# Redesigning a nanobody against a bacterial PPC domain-containing protein

The target is a PPC domain-containing protein from an unclassified bacterium.

Target sequence: MIIKRINQNQFLLRIEPEEELFTALLNFAKKYKINSGFFYGIGASKKCLIGRYNEKKKDYDWFEIKKQMEIGSLIGNLTLKENHHYLHIHATLGDKSLKAISGHLKELIVFPTCEIMFFAFKNKVKREFDEITNLFLIN

Starting nanobody, numbered sequentially along the chain: EVQLVESGGGLVQPGGSLRLSCAASGGISSSDEVGWFRQAPGKEREFVAAIIVRYDYTAYADSVKGRFTISADNSKNTAYLQMNSLKPEDTAVYYCAKSSEWGYADWGQGTLVTVSS

Every structure and every effect on binding described here is computed, not measured.

## 1. Ser100→Gln

The first candidate alters Ser100 in the binder's CDR3, which only grazes target Lys81. Predicted binding is essentially unchanged, so the starting design remains the template, the best design so far and the basis of the next candidate.

Gln100 brushes target Asp59 instead. Binder Tyr104 gains packing against target Glu82, while binder Arg54 and Glu101 lose theirs against target Glu107 and Trp62, respectively. These shifts may simply cancel.

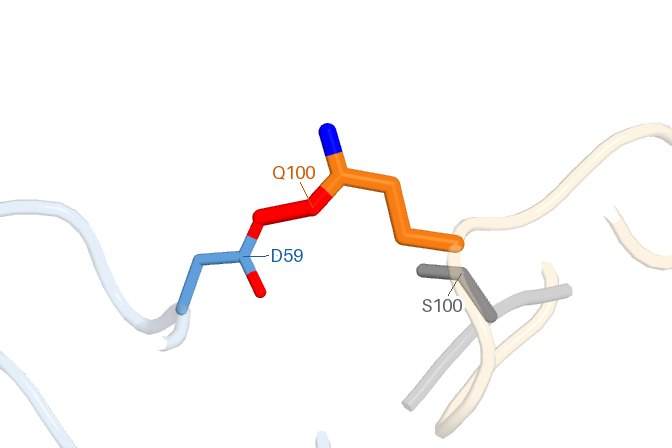
Ser100→Gln near target Asp59, with the old side chain in gray, the new one in orange and the target in blue. The close-ups each come from a single predicted structure, whose polar contacts are dashed; the text follows the consensus of the predictions, so the two can differ.

## 2. Ala105→Arg

Ala105, also in CDR3, has no consistent contact with the target. Arginine improves predicted binding, and this candidate becomes the template.

Arg105 makes only a glancing contact with target Asn134, and binder Arg54 stops packing against target Glu107, so the contacts hardly explain the gain. A positive charge in the neighborhood of target Asp59 may help.

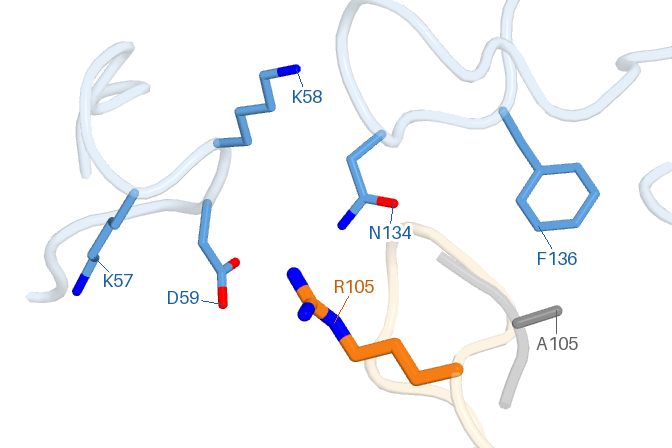
Ala105→Arg with target Lys58, Asp59, Asn134 and Phe136.

## 3. Glu101→Gly

In the template, Glu101 of CDR3 hydrogen-bonds through its backbone to target Lys81. With glycine here, predicted binding is reduced, and the replacement is dropped.

Gly101 just reaches target Asp59, which gains a hydrogen bond from binder Ser100 and a salt bridge from binder Arg105. Framework Phe47 loses its packing against target Asn83. The more flexible loop seems to settle differently, and in this setting its new contacts apparently do not repay the losses.

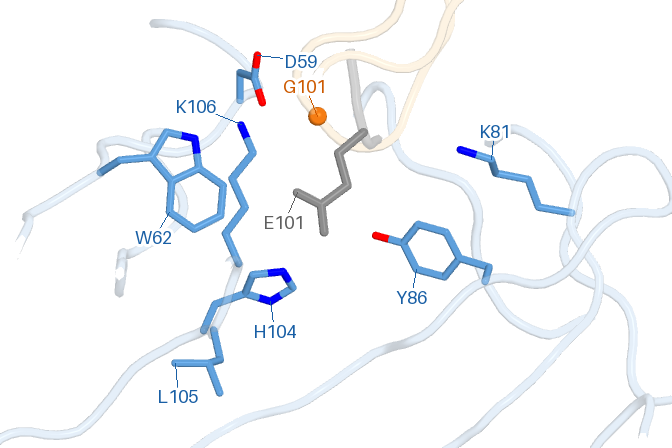
Glu101→Gly with target Asp59, Trp62, Lys81, Tyr86 and His104.

## 4. Tyr55→Trp

Tyr55 in CDR2 lies against target Phe22 and Leu26. Its backbone hydrogen-bonds to target Thr23, and it also bonds to the backbone of target Lys106. The replacement reduces predicted binding, so the template keeps tyrosine.

Trp55 retains all these interactions, which leaves the loss without a clear explanation. Perhaps the larger ring fits the same site less comfortably.

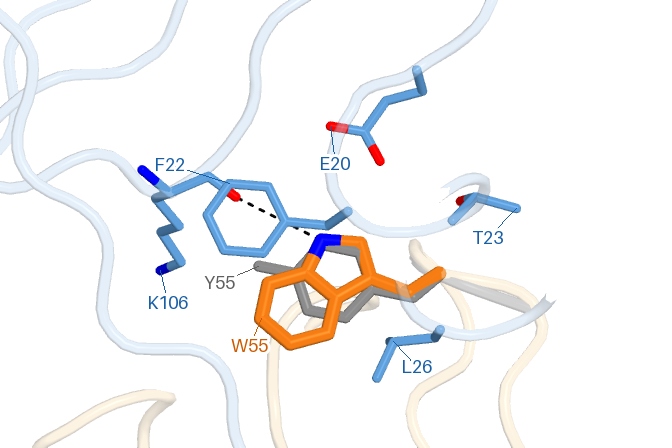
Tyr55→Trp with target Glu20, Phe22, Thr23, Leu26 and Lys106.

## 5. Ala59→Tyr

The methyl group of CDR2 Ala59 rests against target His84. Predicted binding is reduced with tyrosine, and alanine stays.

Tyr59 covers target Asn83 as well as His84, but binder Ala50 loses its own packing against that histidine. The added bulk probably disturbs a close fit that small residues allow.

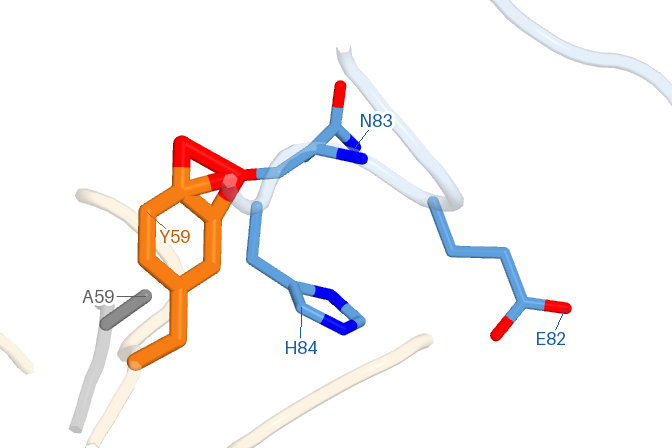
Ala59→Tyr with target Glu82, Asn83 and His84.

## 6. Tyr57→Ile

Tyr57 in CDR2 nestles among target Leu26, Lys30, His84 and His85, hydrogen-bonding to both the backbone and the side chain of His85. Isoleucine greatly reduces predicted binding and is not kept.

The nanobody can no longer be placed reliably on the target, so there are no new contacts to read. A short, branched side chain offers neither the flat ring nor the hydroxyl, and this site likely depends on that combination of shape and hydrogen bonding.

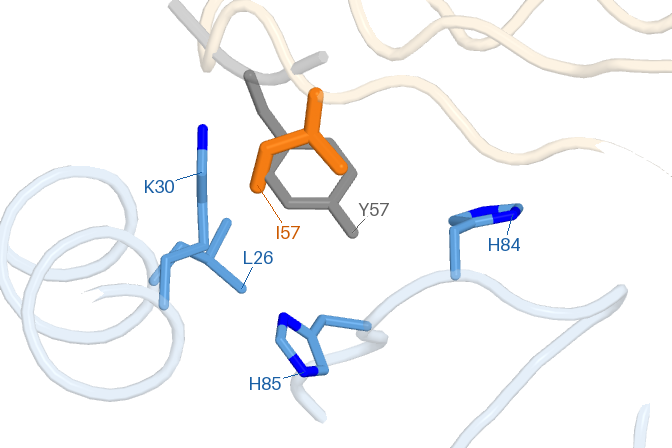
Tyr57→Ile with target Leu26, Lys30, His84 and His85.

## 7. Tyr57→Phe and Tyr104→Lys

This candidate removes the hydroxyl from binder Tyr57, the partner of target His85, and replaces CDR3 Tyr104, which leans on target Glu82 and Phe136. Predicted binding is sharply reduced, and both tyrosines stay in the template.

The modelled complex is too uncertain to interpret. Phenylalanine cannot make the hydroxyl's hydrogen bonds, and lysine gives up an aromatic face, but either replacement or both could be responsible.

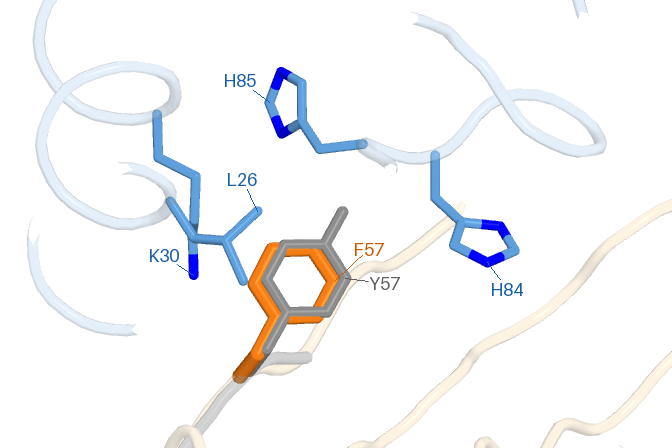
Tyr57→Phe with target Leu26, Lys30, His84 and His85.

## 8. Ala50→Glu

Ala50 in CDR2 is one of the small residues touching target His84. The result is a large reduction in predicted binding, and the template stands.

No dependable binding arrangement emerges. Glutamate probably crowds the histidine, and it would also bring negative charge toward target Glu82 and binder Glu33.

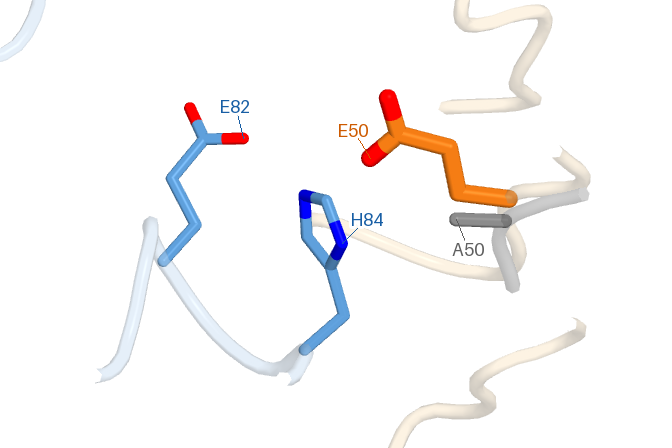
Ala50→Glu with target Glu82 and His84.

## 9. Glu33→Leu and Tyr55→Asn

Glu33 in CDR1 forms a salt bridge with target Lys81 and both packs against and hydrogen-bonds to target His84, though it sits near the like charge of target Glu82. Binder Tyr55 covers target Phe22 and Leu26. Together the replacements strongly reduce predicted binding, and neither is carried forward.

The binder's position becomes uncertain. Leucine cannot supply the salt bridge, and asparagine offers little to a hydrophobic patch. Both are plausible causes, and this candidate cannot separate them.

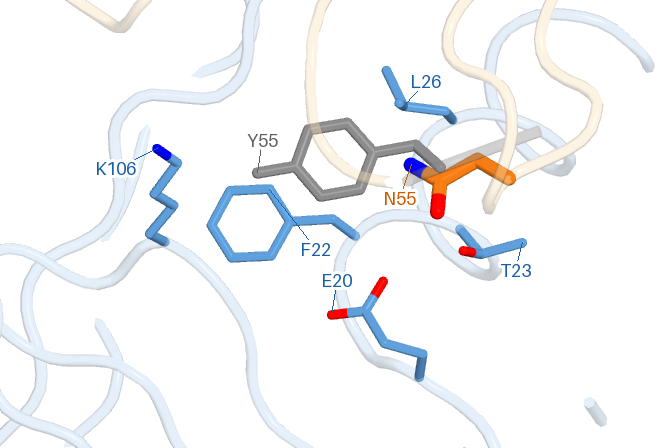
Tyr55→Asn with target Glu20, Phe22, Thr23, Leu26 and Lys106.

## 10. Tyr55→Glu and Trp102→Tyr

Binder Tyr55, on the target's Phe22 and Leu26 patch, now changes along with CDR3 Trp102. The tryptophan lies against target Asp59, Tyr60 and Leu135, hydrogen-bonds to Asp59 and pairs backbones with target Phe136. Predicted binding is greatly reduced, leaving the template as it is.

There is no trustworthy complex to inspect. A carboxylate on a hydrophobic patch near target Glu20 looks costly, although the replacement at position 102 may contribute.

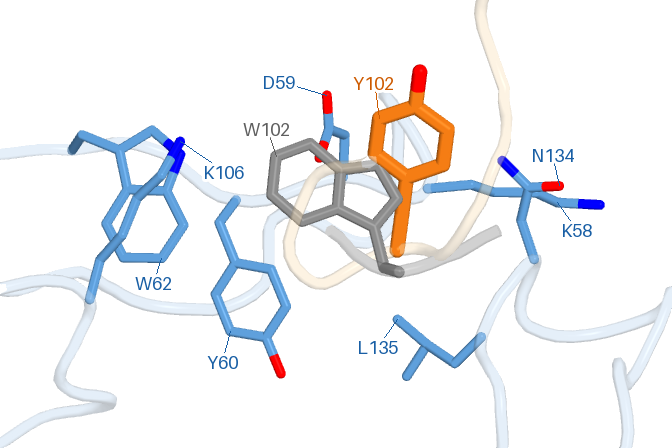
Trp102→Tyr with target Asp59, Tyr60, Trp62 and Leu135.

## 11. Ser29→Leu and Ser99→Tyr

Ser29 in CDR1 makes no lasting target contact, and Ser99 in CDR3 only skims target Lys81. Predicted binding is improved, and both replacements enter the template.

Leu29 still finds no regular partner. Tyr99 hydrogen-bonds to target Glu82 and packs against it and target Phe136, while binder Arg54 comes near the like charge of target Lys106. The ring reaching surface that serine misses is the likelier source of the gain, but neither replacement is tested alone.

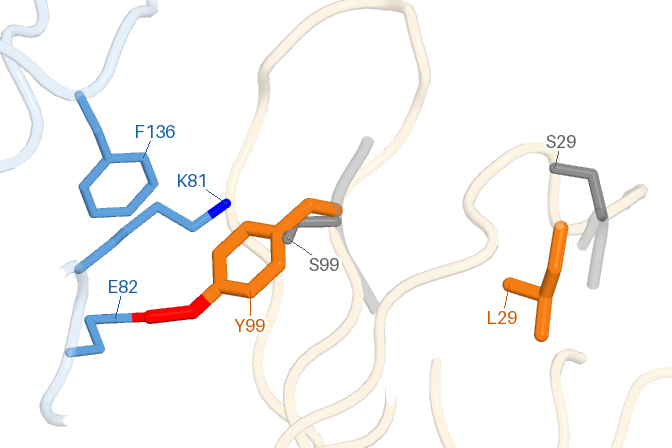
Ser99→Tyr and Ser29→Leu with target Lys81, Glu82 and Phe136.

## 12. Tyr57→Arg

Binder Tyr57 still sits among target Leu26, Lys30, His84 and His85, with its hydrogen bonds to His85 intact. Arginine leaves predicted binding much reduced and is discarded.

The prediction settles on no reliable placement. Arginine has length and hydrogen-bond donors, but it lacks the phenol's shape and would put positive charge beside target Lys30. As with the other replacements here, the site appears to prefer tyrosine specifically.

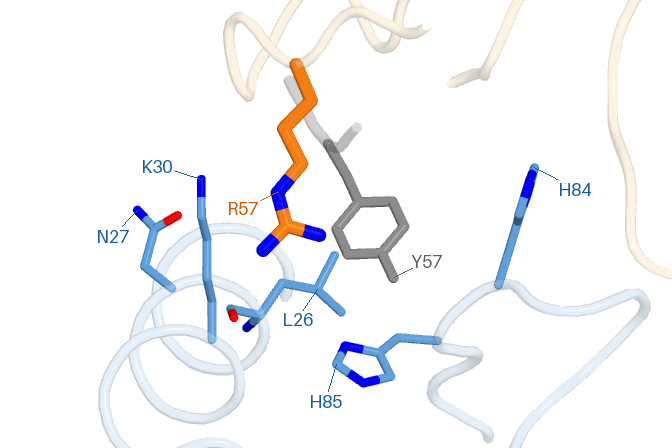
Tyr57→Arg with target Leu26, Asn27, Lys30, His84 and His85.

## 13. Trp102→Gly

In the current template, CDR3 Trp102 has only faint contacts with target Lys57, Lys58, Asp59 and Asn134. Removing its side chain improves predicted binding, giving a new template.

The Gly102 backbone hydrogen-bonds to target Asp59 and Asn134. Binder Asp32 gains a salt bridge with target Lys106, and binder Arg54 packs against target Glu107 again. Binder Tyr99 trades its contacts with target Glu82 for packing against Lys81, and framework Phe47 leaves target Asn83. Losing a bulky, poorly engaged ring probably lets the loop's backbone approach the target.

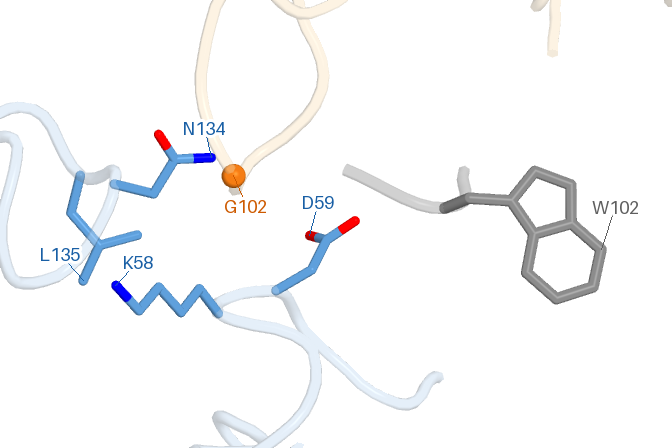
Trp102→Gly, with the old binder laid onto the new pose, beside target Lys58, Asp59, Asn134 and Leu135.

## 14. Tyr104→Ile

Tyr104 in CDR3 now hydrogen-bonds to target Lys81 and rests on target Glu82 and Phe136. Predicted binding is about unchanged with isoleucine, so the template retains tyrosine.

Ile104 packs against target Asn134 instead. Binder Tyr99 loses its packing against target Tyr86, and binder Arg105 loses its hydrogen bond to the target's Lys58 backbone and its packing against Asp59. The contacts do not explain why these losses cost so little.

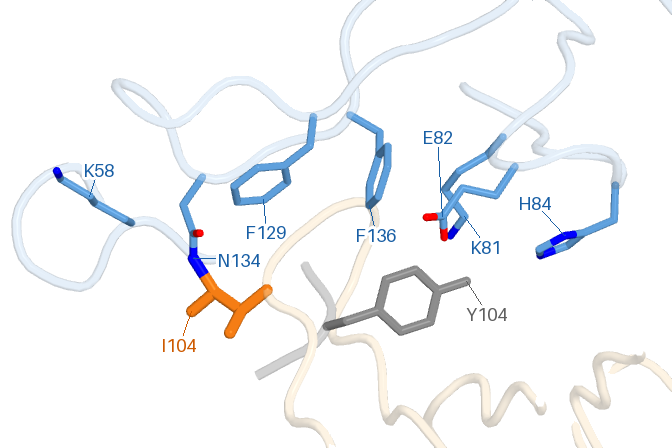
Tyr104→Ile with target Lys81, Glu82, Asn134 and Phe136.

## 15. Glu101→Gly

Glu101 in CDR3 now lies against target Tyr60, Trp62 and Tyr86 and hydrogen-bonds to target Tyr86 and His104. On this template, glycine improves predicted binding and is kept.

The Gly101 backbone hydrogen-bonds to target Tyr53 and Asp59. Binder Gly102 gives up its bond to Asp59 and pairs backbones with target Phe136. Binder Arg105 moves its hydrogen bond from the backbone of target Lys58 to that of Asn134, and binder Arg54 shifts its packing from target Glu107 to Lys106.

The same replacement reduces predicted binding in candidate 3, which lacks Leu29, Tyr99 and Gly102. Adjacent glycines may permit a loop shape that Trp102 obstructs, though the other differences could matter too.

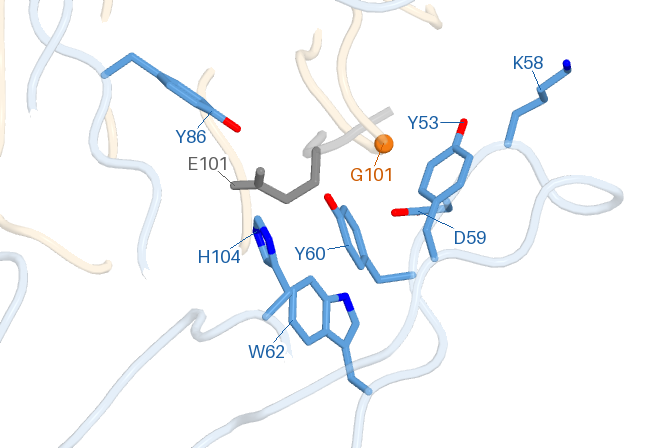
Glu101→Gly with target Tyr53, Asp59, Tyr60, Trp62, Tyr86 and His104.

## What the predictions favor

Candidate 15 is the best design overall. It carries Ser29→Leu, Ser99→Tyr, Glu101→Gly, Trp102→Gly and Ala105→Arg. Its predicted binding is greatly improved over the start, and its interface is modelled with confidence.

Final sequence: EVQLVESGGGLVQPGGSLRLSCAASGGILSSDEVGWFRQAPGKEREFVAAIIVRYDYTAYADSVKGRFTISADNSKNTAYLQMNSLKPEDTAVYYCAKYSGGGYRDWGQGTLVTVSS

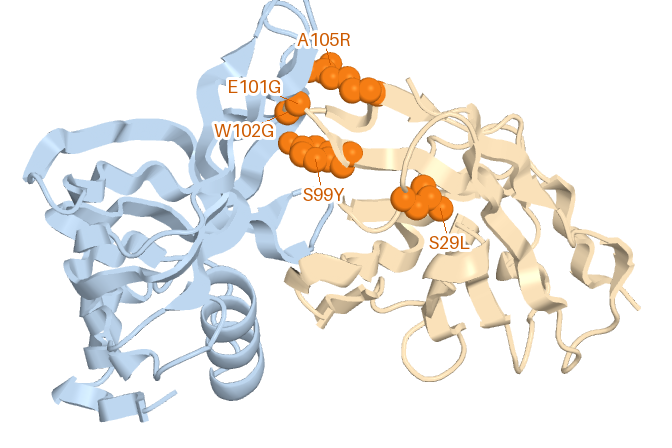
The whole final complex, with the target in pale blue, the binder in pale orange and the side chains that differ from the start as orange spheres.

The predictions favor keeping the CDR2 tyrosines, each of which combines ring packing with hydrogen bonding. Tyr55 covers target Phe22 and Leu26, and Tyr57 joins target Leu26, Lys30 and His85. Around target His84, they favor small side chains at binder positions 50 and 59, alongside framework Phe47. Acidic binder residues Asp32 and Glu33 pair with target Lys106 and Lys81, respectively, though neither is tested alone.

CDR3 offers the most apparent room for gain. The favored loop has tyrosine at 99 against target Lys81, Tyr86 and Phe136, arginine at 105 beside target Asn134, and glycines at 101 and 102 that hydrogen-bond through the backbone. Binder position 100 tolerates glutamine, and 104 tolerates isoleucine.

The predictions argue against replacing binder Tyr55 or Tyr57, placing a larger, acidic residue at 50, adding a bulky ring at 59, or introducing glycine at 101 without the accompanying replacements.